# Minibinder variants against Imm1

The target is immunity protein Imm1 from Saccharopolyspora.

Target sequence: MTLTHEEPGIYGREVLDLTLIDIDDAIDQIRMTDQRRRNPNAGIAWFVQFGAEASEGLVLGIRGEVGALQWFTPTELLKPANGRNQDDVDYFTGPTGDHCPMSSELPSAEVLGVLREFASTRSKPTGLEWVPEA

Starting binder sequence: PPPPLFIVQAVLIPGADENVYIVRQVIGGRIYSTVIPRFDDDDEDDAEARRRRMLALIRAVSAILAEYARRRQ

This is the structural model for those sequences.
Amino acid sequence: MTLTHEEPGIYGREVLDLTLIDIDDAIDQIRMTDQRRRNPNAGIAWFVQFGAEASEGLVLGIRGEVGALQWFTPTELLKPANGRNQDDVDYFTGPTGDHCPMSSELPSAEVLGVLREFASTRSKPTGLEWVPEA
Amino acid sequence: PPPPLFIVQAVLIPGADENVYIVRQVIGGRIYSTVIPRFDDDDEDDAEARRRRMLALIRAVSAILAEYARRRQ
């Protein structure tokens, strides 16, 4: 097993703190990171939460024109009810890290719209129906 | 003040101990890391194993963010 250690600046900012930038800048960073993606058949995942001690939040994946979402609690993972592609797609958690298999994909604009709703309401997004992961 | 929104990636690195992964993030030029149990890769198609992996990563990200927040105080 080869241990790989990468410089933080190669892959952009690993934490987007919305007290320091706005949501439009955060979305630009997500899209820029996606554009640097080496594997066109895989995406990049992000963990989204309010505060350091959050019990719930989003996992958000982007891969070009589509993406994936999960809503997490301490014991649950939920996915969009109305997404496409029931087979899992790899979404990497970082440049050398493991991957998140995610299904039920949506257009990337809709995925980012859900992020905007969460950022605005601080609550579980209501613009879609959630169902448990398998 | 209301808690900030964090949007983060996590880097999962095989540890020196074969039984753990190191979850690592770089925030403001500082390295934050924690360890989680190594997943059983033989079960990657098992939905329950995938769920456990995701929840473990989410908990590790939260632990790193908690340390980051403490050091800012």

All structures and binding effects described here are computed predictions, not measurements.

1. Against the target, the L5K/R24Y/Q25R form is predicted to perform worse than the starting design. Binder L5, on the first strand, normally sits among target L18, V48, F50, F118 and A119, while binder R24 and Q25 only graze the target. The variant cannot be placed reliably, so its contacts are unknown. A charged lysine in that hydrophobic pocket is the likeliest cause, and the starting design stays.

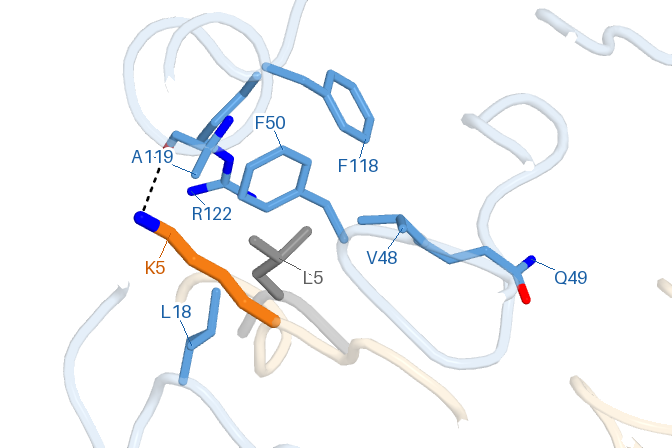
L5K near target L18, V48, F50 and F118, with the old side chain in gray, the new one in orange and target residues in blue. Here and below, any dashes link polar atoms that lie close in one sampled model; the text follows the consensus of the predictions, so the two can differ.

2. All told, the L12V variant is predicted to bind the target more strongly. Binder L12, on the second strand, touches only target D98. Valine keeps that contact, rests against target T93 and forms a backbone hydrogen bond with it. The shorter, β-branched side chain favors an extended backbone, which may help the strand settle here. L12V is carried forward.

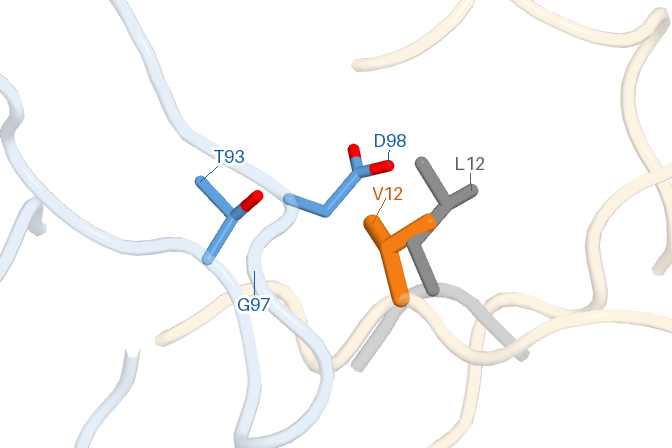
L12V beside target T93, G97 and D98.

3. Following R51Q, modelled binding is essentially unaltered from the best design so far. On the binder helix, R51 only brushes target T75, whereas glutamine hydrogen-bonds to the T75 backbone and lies against target E76 and L77. These added contacts bring no evident benefit, and R51 stays.

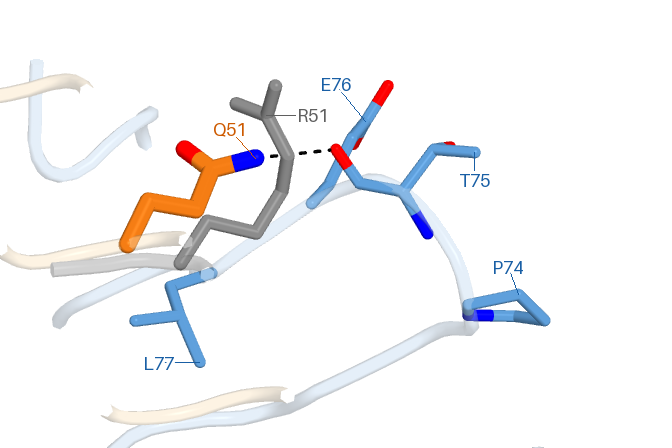
R51Q beside target P74, T75, E76 and L77.

4. With A47V on the binder, predicted affinity roughly matches the best design so far. Valine turns a glancing contact between the binder helix and target A134 into a firmer one. A134 ends the target chain and probably offers little surface to bury. The change is not kept.

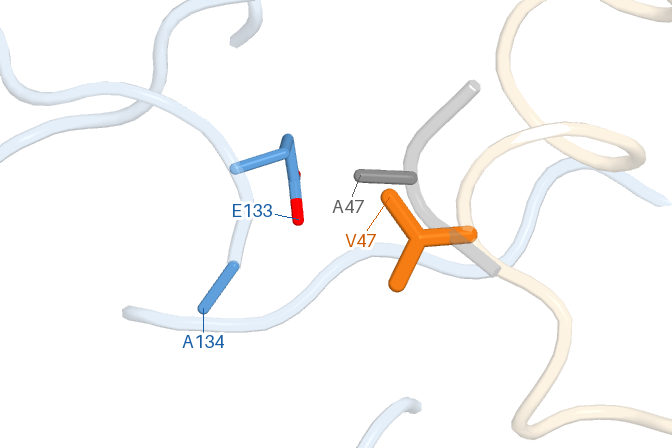
A47V near target E133 and A134.

5. Against the target, the F6V/R50K/R53L form is expected to perform worse than the best design so far. Binder V6 touches target T19 but gives up the phenylalanine's contacts with target V15 and D17. Binder K50 preserves the salt bridges to target D88 and E133, while R53L removes the one to target D98. The binder shifts, and its L5 and I7 lose their backbone hydrogen bonds to target L18 and L16. F6V and R53L are both plausible causes, and the set is dropped.

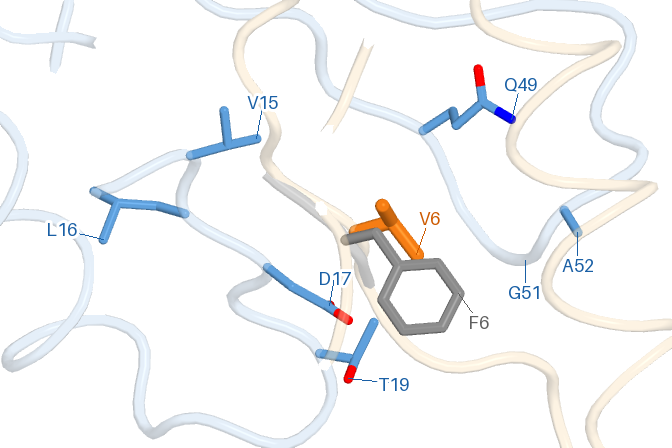
F6V among target V15, D17, T19, Q49 and G51.

6. Overall, the P2T/F39L/L65H variant is computed to bind more weakly. Binder T2 touches target R122 as proline does, and binder position 39 has no lasting contact in either form. Helix residue L65 lies against target V15, Q49 and A52, but histidine only skims this area. Poorer packing by the more polar ring may explain the loss, though L65H is not tested alone. None of the changes is kept.

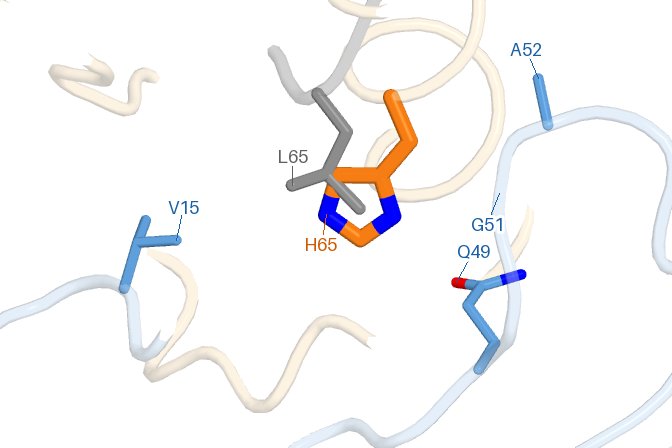
L65H near target V15, Q49, G51 and A52.

7. Following P3N/I7F/V8I, predicted binding is reduced. Each new residue keeps the old contacts and reaches further: binder N3 to target G51, binder F7 to target A26 and I30, and binder I8 to target F47. Nearby, binder F6 loses target V15. The contacts do not readily explain the result, although crowding by the ring or loss of proline's rigidity could contribute. The set is discarded.

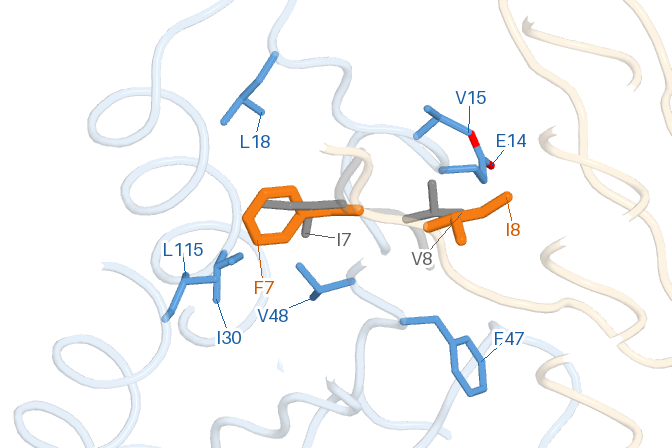
I7F and V8I among target V15, L18, I30, F47, V48 and L115.

8. With P4V/V11L/R50H on the binder, computed affinity is level with the best design so far. Binder V4 retains the backbone hydrogen bond to target G51 but leaves target T19. Binder position 11 moves from target Y11 and G12 to P95 and T96. Binder H50 still touches target P101 but lacks the salt bridges to D88 and E133, so these seem either dispensable or offset by other gains. The changes are not adopted.

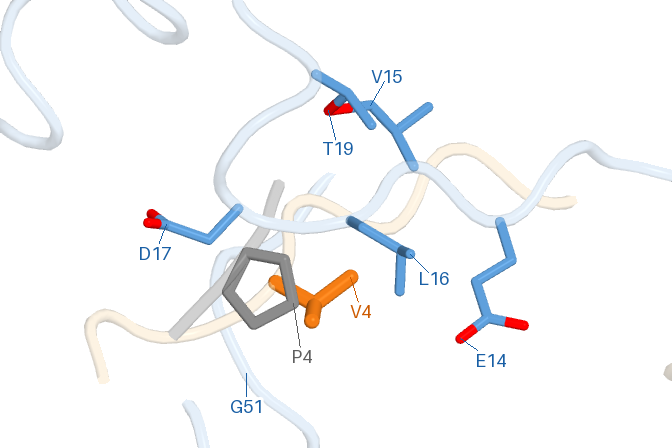
P4V near target D17, T19 and G51.

9. Against the target, the F39K/L65M form is predicted to perform on a par with the best design so far. Binder position 39 again makes no stable contact. Binder M65 loses target Q49 but still covers V15 and A52, which suggests that another flexible hydrophobic side chain can stand in for leucine. Neither change is carried forward.

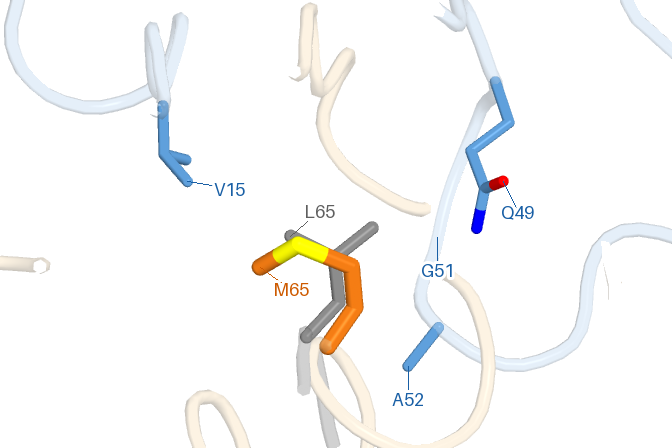
L65M near target V15, Q49, G51 and A52.

10. All told, the L5F/F6H variant is predicted to bind far more weakly. Both binder positions keep their backbone hydrogen bonds. Binder F5 occupies the leucine's pocket but no longer touches target Q49, and binder H6 retains target D17 while losing V15 and G51. A rigid ring may fit the pocket poorly, and histidine offers less hydrophobic cover than phenylalanine. The two effects cannot be separated, and both changes are dropped.

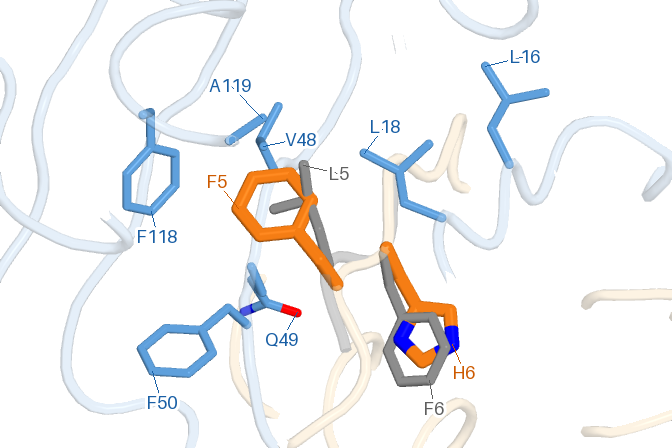
L5F and F6H with target L18, V48, Q49, F50 and F118.

11. Following P3Q/L55F/L57D, modelled binding is sharply reduced. Binder Q3 adds target G51, and binder position 55 trades target P74 for T75, E76 and L77. L57D replaces a helix leucine lying on target F47 with a carboxylate, still against that ring and now close to the negative target D98. The binder also shifts. Charge repulsion and burial of the acid are the most plausible causes, and the set is not kept.

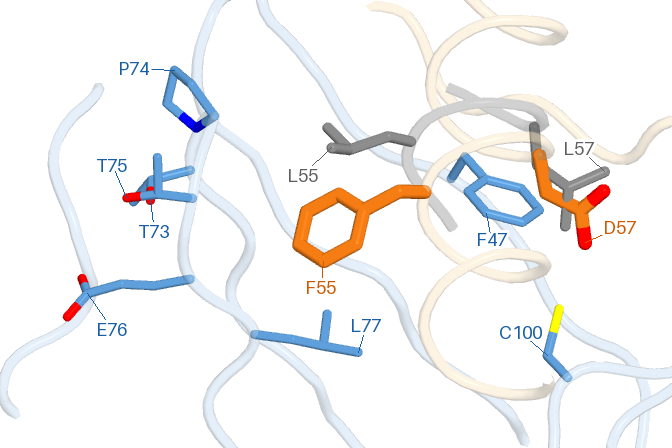
L55F and L57D with target F47, P74, T75, E76 and L77.

12. With R51S on the binder, expected affinity is about equal to that of the best design so far. Arginine grazes target T75, and serine grazes target L77. Since glutamine is also neutral, this side chain appears to contribute little. R51 remains.

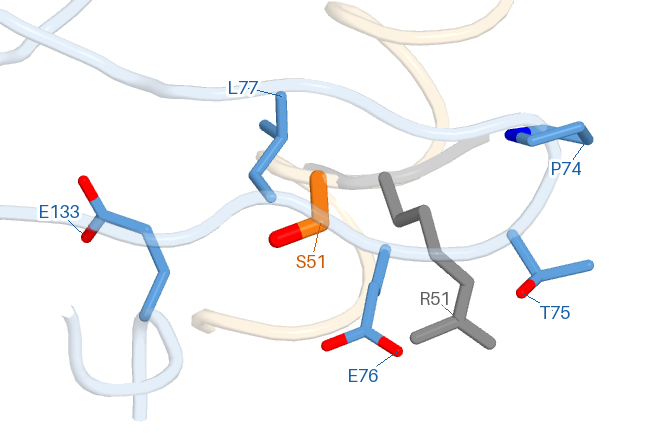
R51S near target T75, E76, L77 and E133.

13. Against the target, the Q9P/Q25S/L55F form is predicted to perform better than the best design so far. Binder Q9 touches target W46 and hydrogen-bonds to the backbone of target I10. Proline gives up that bond but nestles against target R13, E14, V15 and W46. Binder position 25 stays marginal, although neighboring V26 gains contact with target E14 and a backbone hydrogen bond to V15. Binder F55 spreads from target P74 across T75, E76 and L77. Broader packing at either site could account for the gain, and all three changes are carried forward.

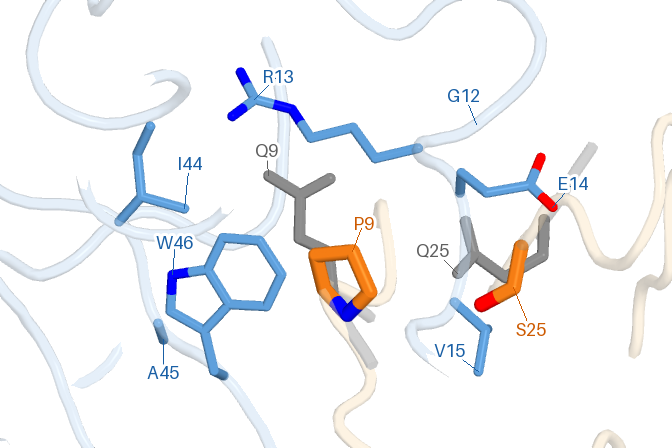
Q9P and Q25S with target R13, E14, V15 and W46.

14. Overall, the V8P/R72N variant is computed to bind far more weakly. Binder V8 lies against target V15 and F47 and pairs with the F47 backbone, while binder R72 forms a salt bridge with target D17. No trustworthy complex emerges for the variant. Proline lacks an amide hydrogen and probably breaks the strand pairing, though removing the salt bridge may also matter. Both changes are discarded.

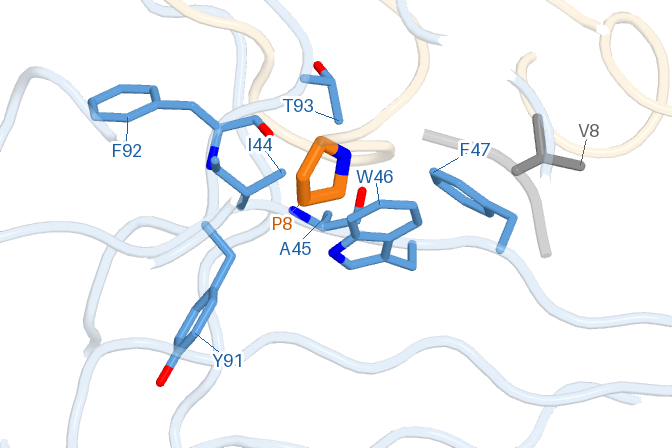
V8P, with the variant laid onto the earlier design's pose, near target W46, F47 and T93.

15. Following I7Y/I31V, predicted binding is greatly reduced. Binder I7 fills a hydrophobic pocket lined by target L16, L18, W46, V48 and L115, whereas binder I31 has no persistent target contact. The variant's placement is too uncertain to read contacts from. Tyrosine's bulk and hydroxyl probably suit this pocket poorly, consistent with the milder loss in the variant containing I7F. Neither change is kept.

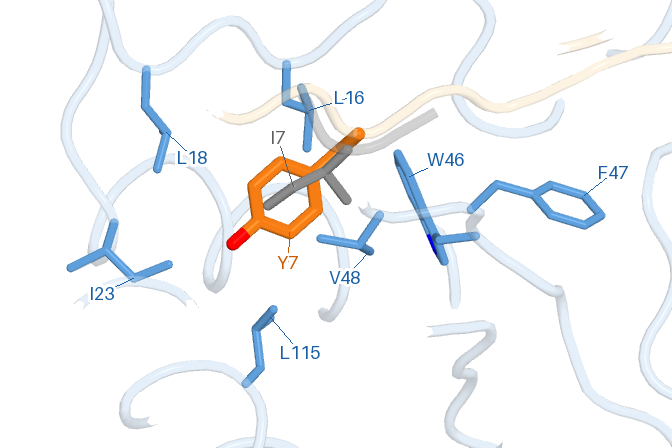
I7Y among target L16, L18, W46, V48 and L115.

16. With V11D/R50K on the binder, predicted affinity increases relative to the best design so far. Binder V11 touches only target G94, while aspartate also reaches P95 and hydrogen-bonds to both the side chain and backbone of target T96. Binder R50 by now only brushes target P101, but lysine rests on it and forms a salt bridge with target D88. Backbone pairing with target T93 passes from binder V12 to A10. Either set of new polar contacts may be responsible, and both changes are carried forward.

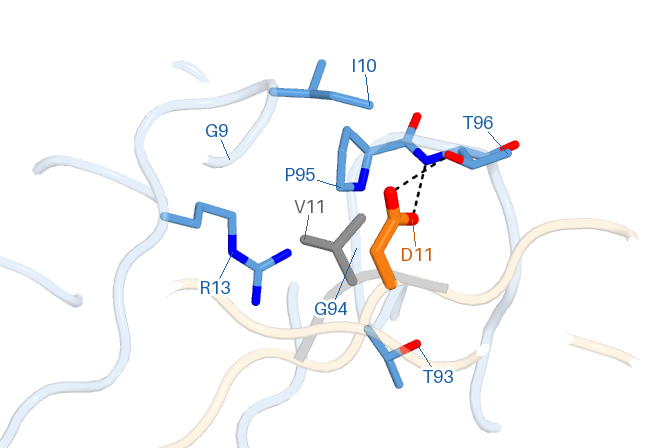
V11D beside target T93, G94, P95 and T96.

17. Against the target, the F6Y/A47D/A63K form is expected to perform much like the best design so far. Binder Y6 reproduces phenylalanine's contacts with target V15, D17 and G51, suggesting that this site accepts either ring. On the binder helix, D47 picks up target A134, and position 63 remains without a steady partner. The set is not adopted.

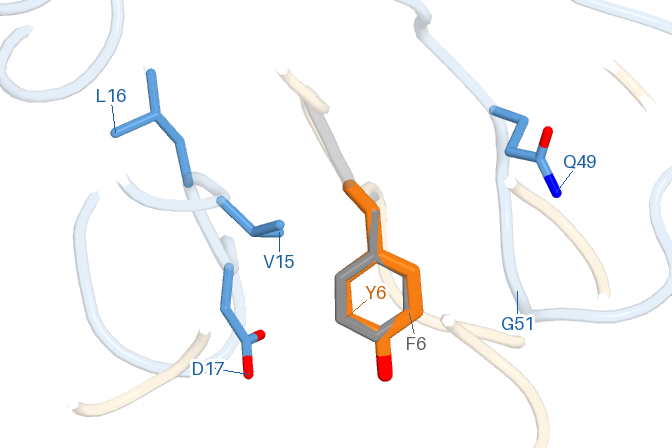
F6Y beside target V15, D17, Q49 and G51.

18. All told, the P9Q variant is predicted to bind more weakly. The restored glutamine keeps target W46 but loses R13, E14 and V15. Binder V8 no longer leans on target F47, and binder V26 loses its hold on target E14 and V15. This reversal isolates a benefit of proline, which probably both packs well and shapes the loop after the first strand. P9 stays.

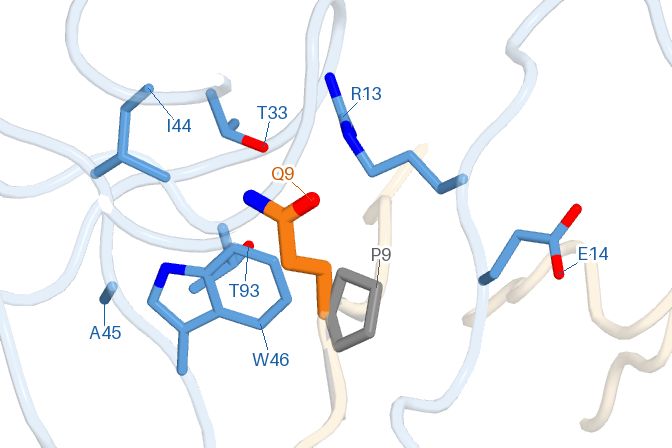
P9Q near target R13, E14, I44 and W46.

19. Following R24E/F55L, modelled binding is reduced. Binder position 24, previously without a stable contact, gains a salt bridge to target R13. Binder L55 retreats to target P74, uncovering T75, E76 and L77, and binder R51 loses its hydrogen bond to the target T75 backbone. Loss of the ring's coverage is the likelier cause, but R24E cannot be excluded. Neither change is kept.

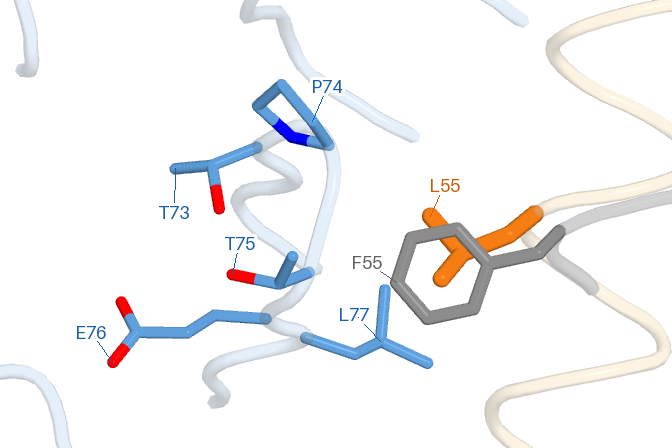
F55L beside target P74, T75, E76 and L77.

The best design overall is variant 16, which carries Q9P/V11D/L12V/Q25S/R50K/L55F. It is predicted to bind far better than the starting design, with a confidently modelled interface.

Final binder sequence: PPPPLFIVPADVIPGADENVYIVRSVIGGRIYSTVIPRFDDDDEDDAEAKRRRMFALIRAVSAILAEYARRRQ

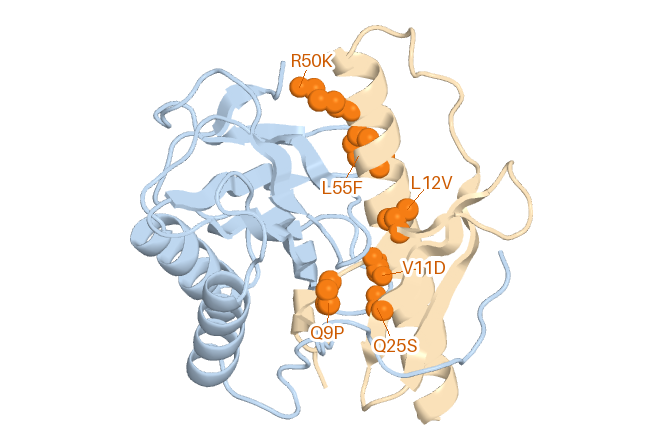
The whole final complex, with the target in pale blue, the binder in pale orange and side chains that differ from the start as orange spheres.

The predictions favor a binder whose residues 4 to 8 pair through their backbone with target L16 and L18 on one side and F47, Q49 and G51 on the other. The preferred binder side chains are aliphatic L5 and I7 in the hydrophobic pockets, phenylalanine or tyrosine at 6, and valine at 8. Just beyond, binder P9 and V12 each have support from a single change. Binder D11, bonded to target T96, and binder K50, paired with target D88, are favored together.

On the binder helix, hydrophobic M54, L57, I58 and V61 surround target F47, although only L57 is varied here. Combined changes point toward binder F55 over target P74 to L77, binder R53 opposite target D98, and leucine or methionine at binder position 65. Binder positions 39, 47, 51 and 63 appear tolerant.

What the predictions disfavor is also inferred from combined changes: a charge at binder position 5, aromatic rings at 5 or 7, valine or histidine at 6, proline at 8, an acid at 57 and histidine at 65. Extra contacts alone do not ensure better predicted binding, and the favored designs add them while preserving the strand pairing and the fit of the hydrophobic pockets.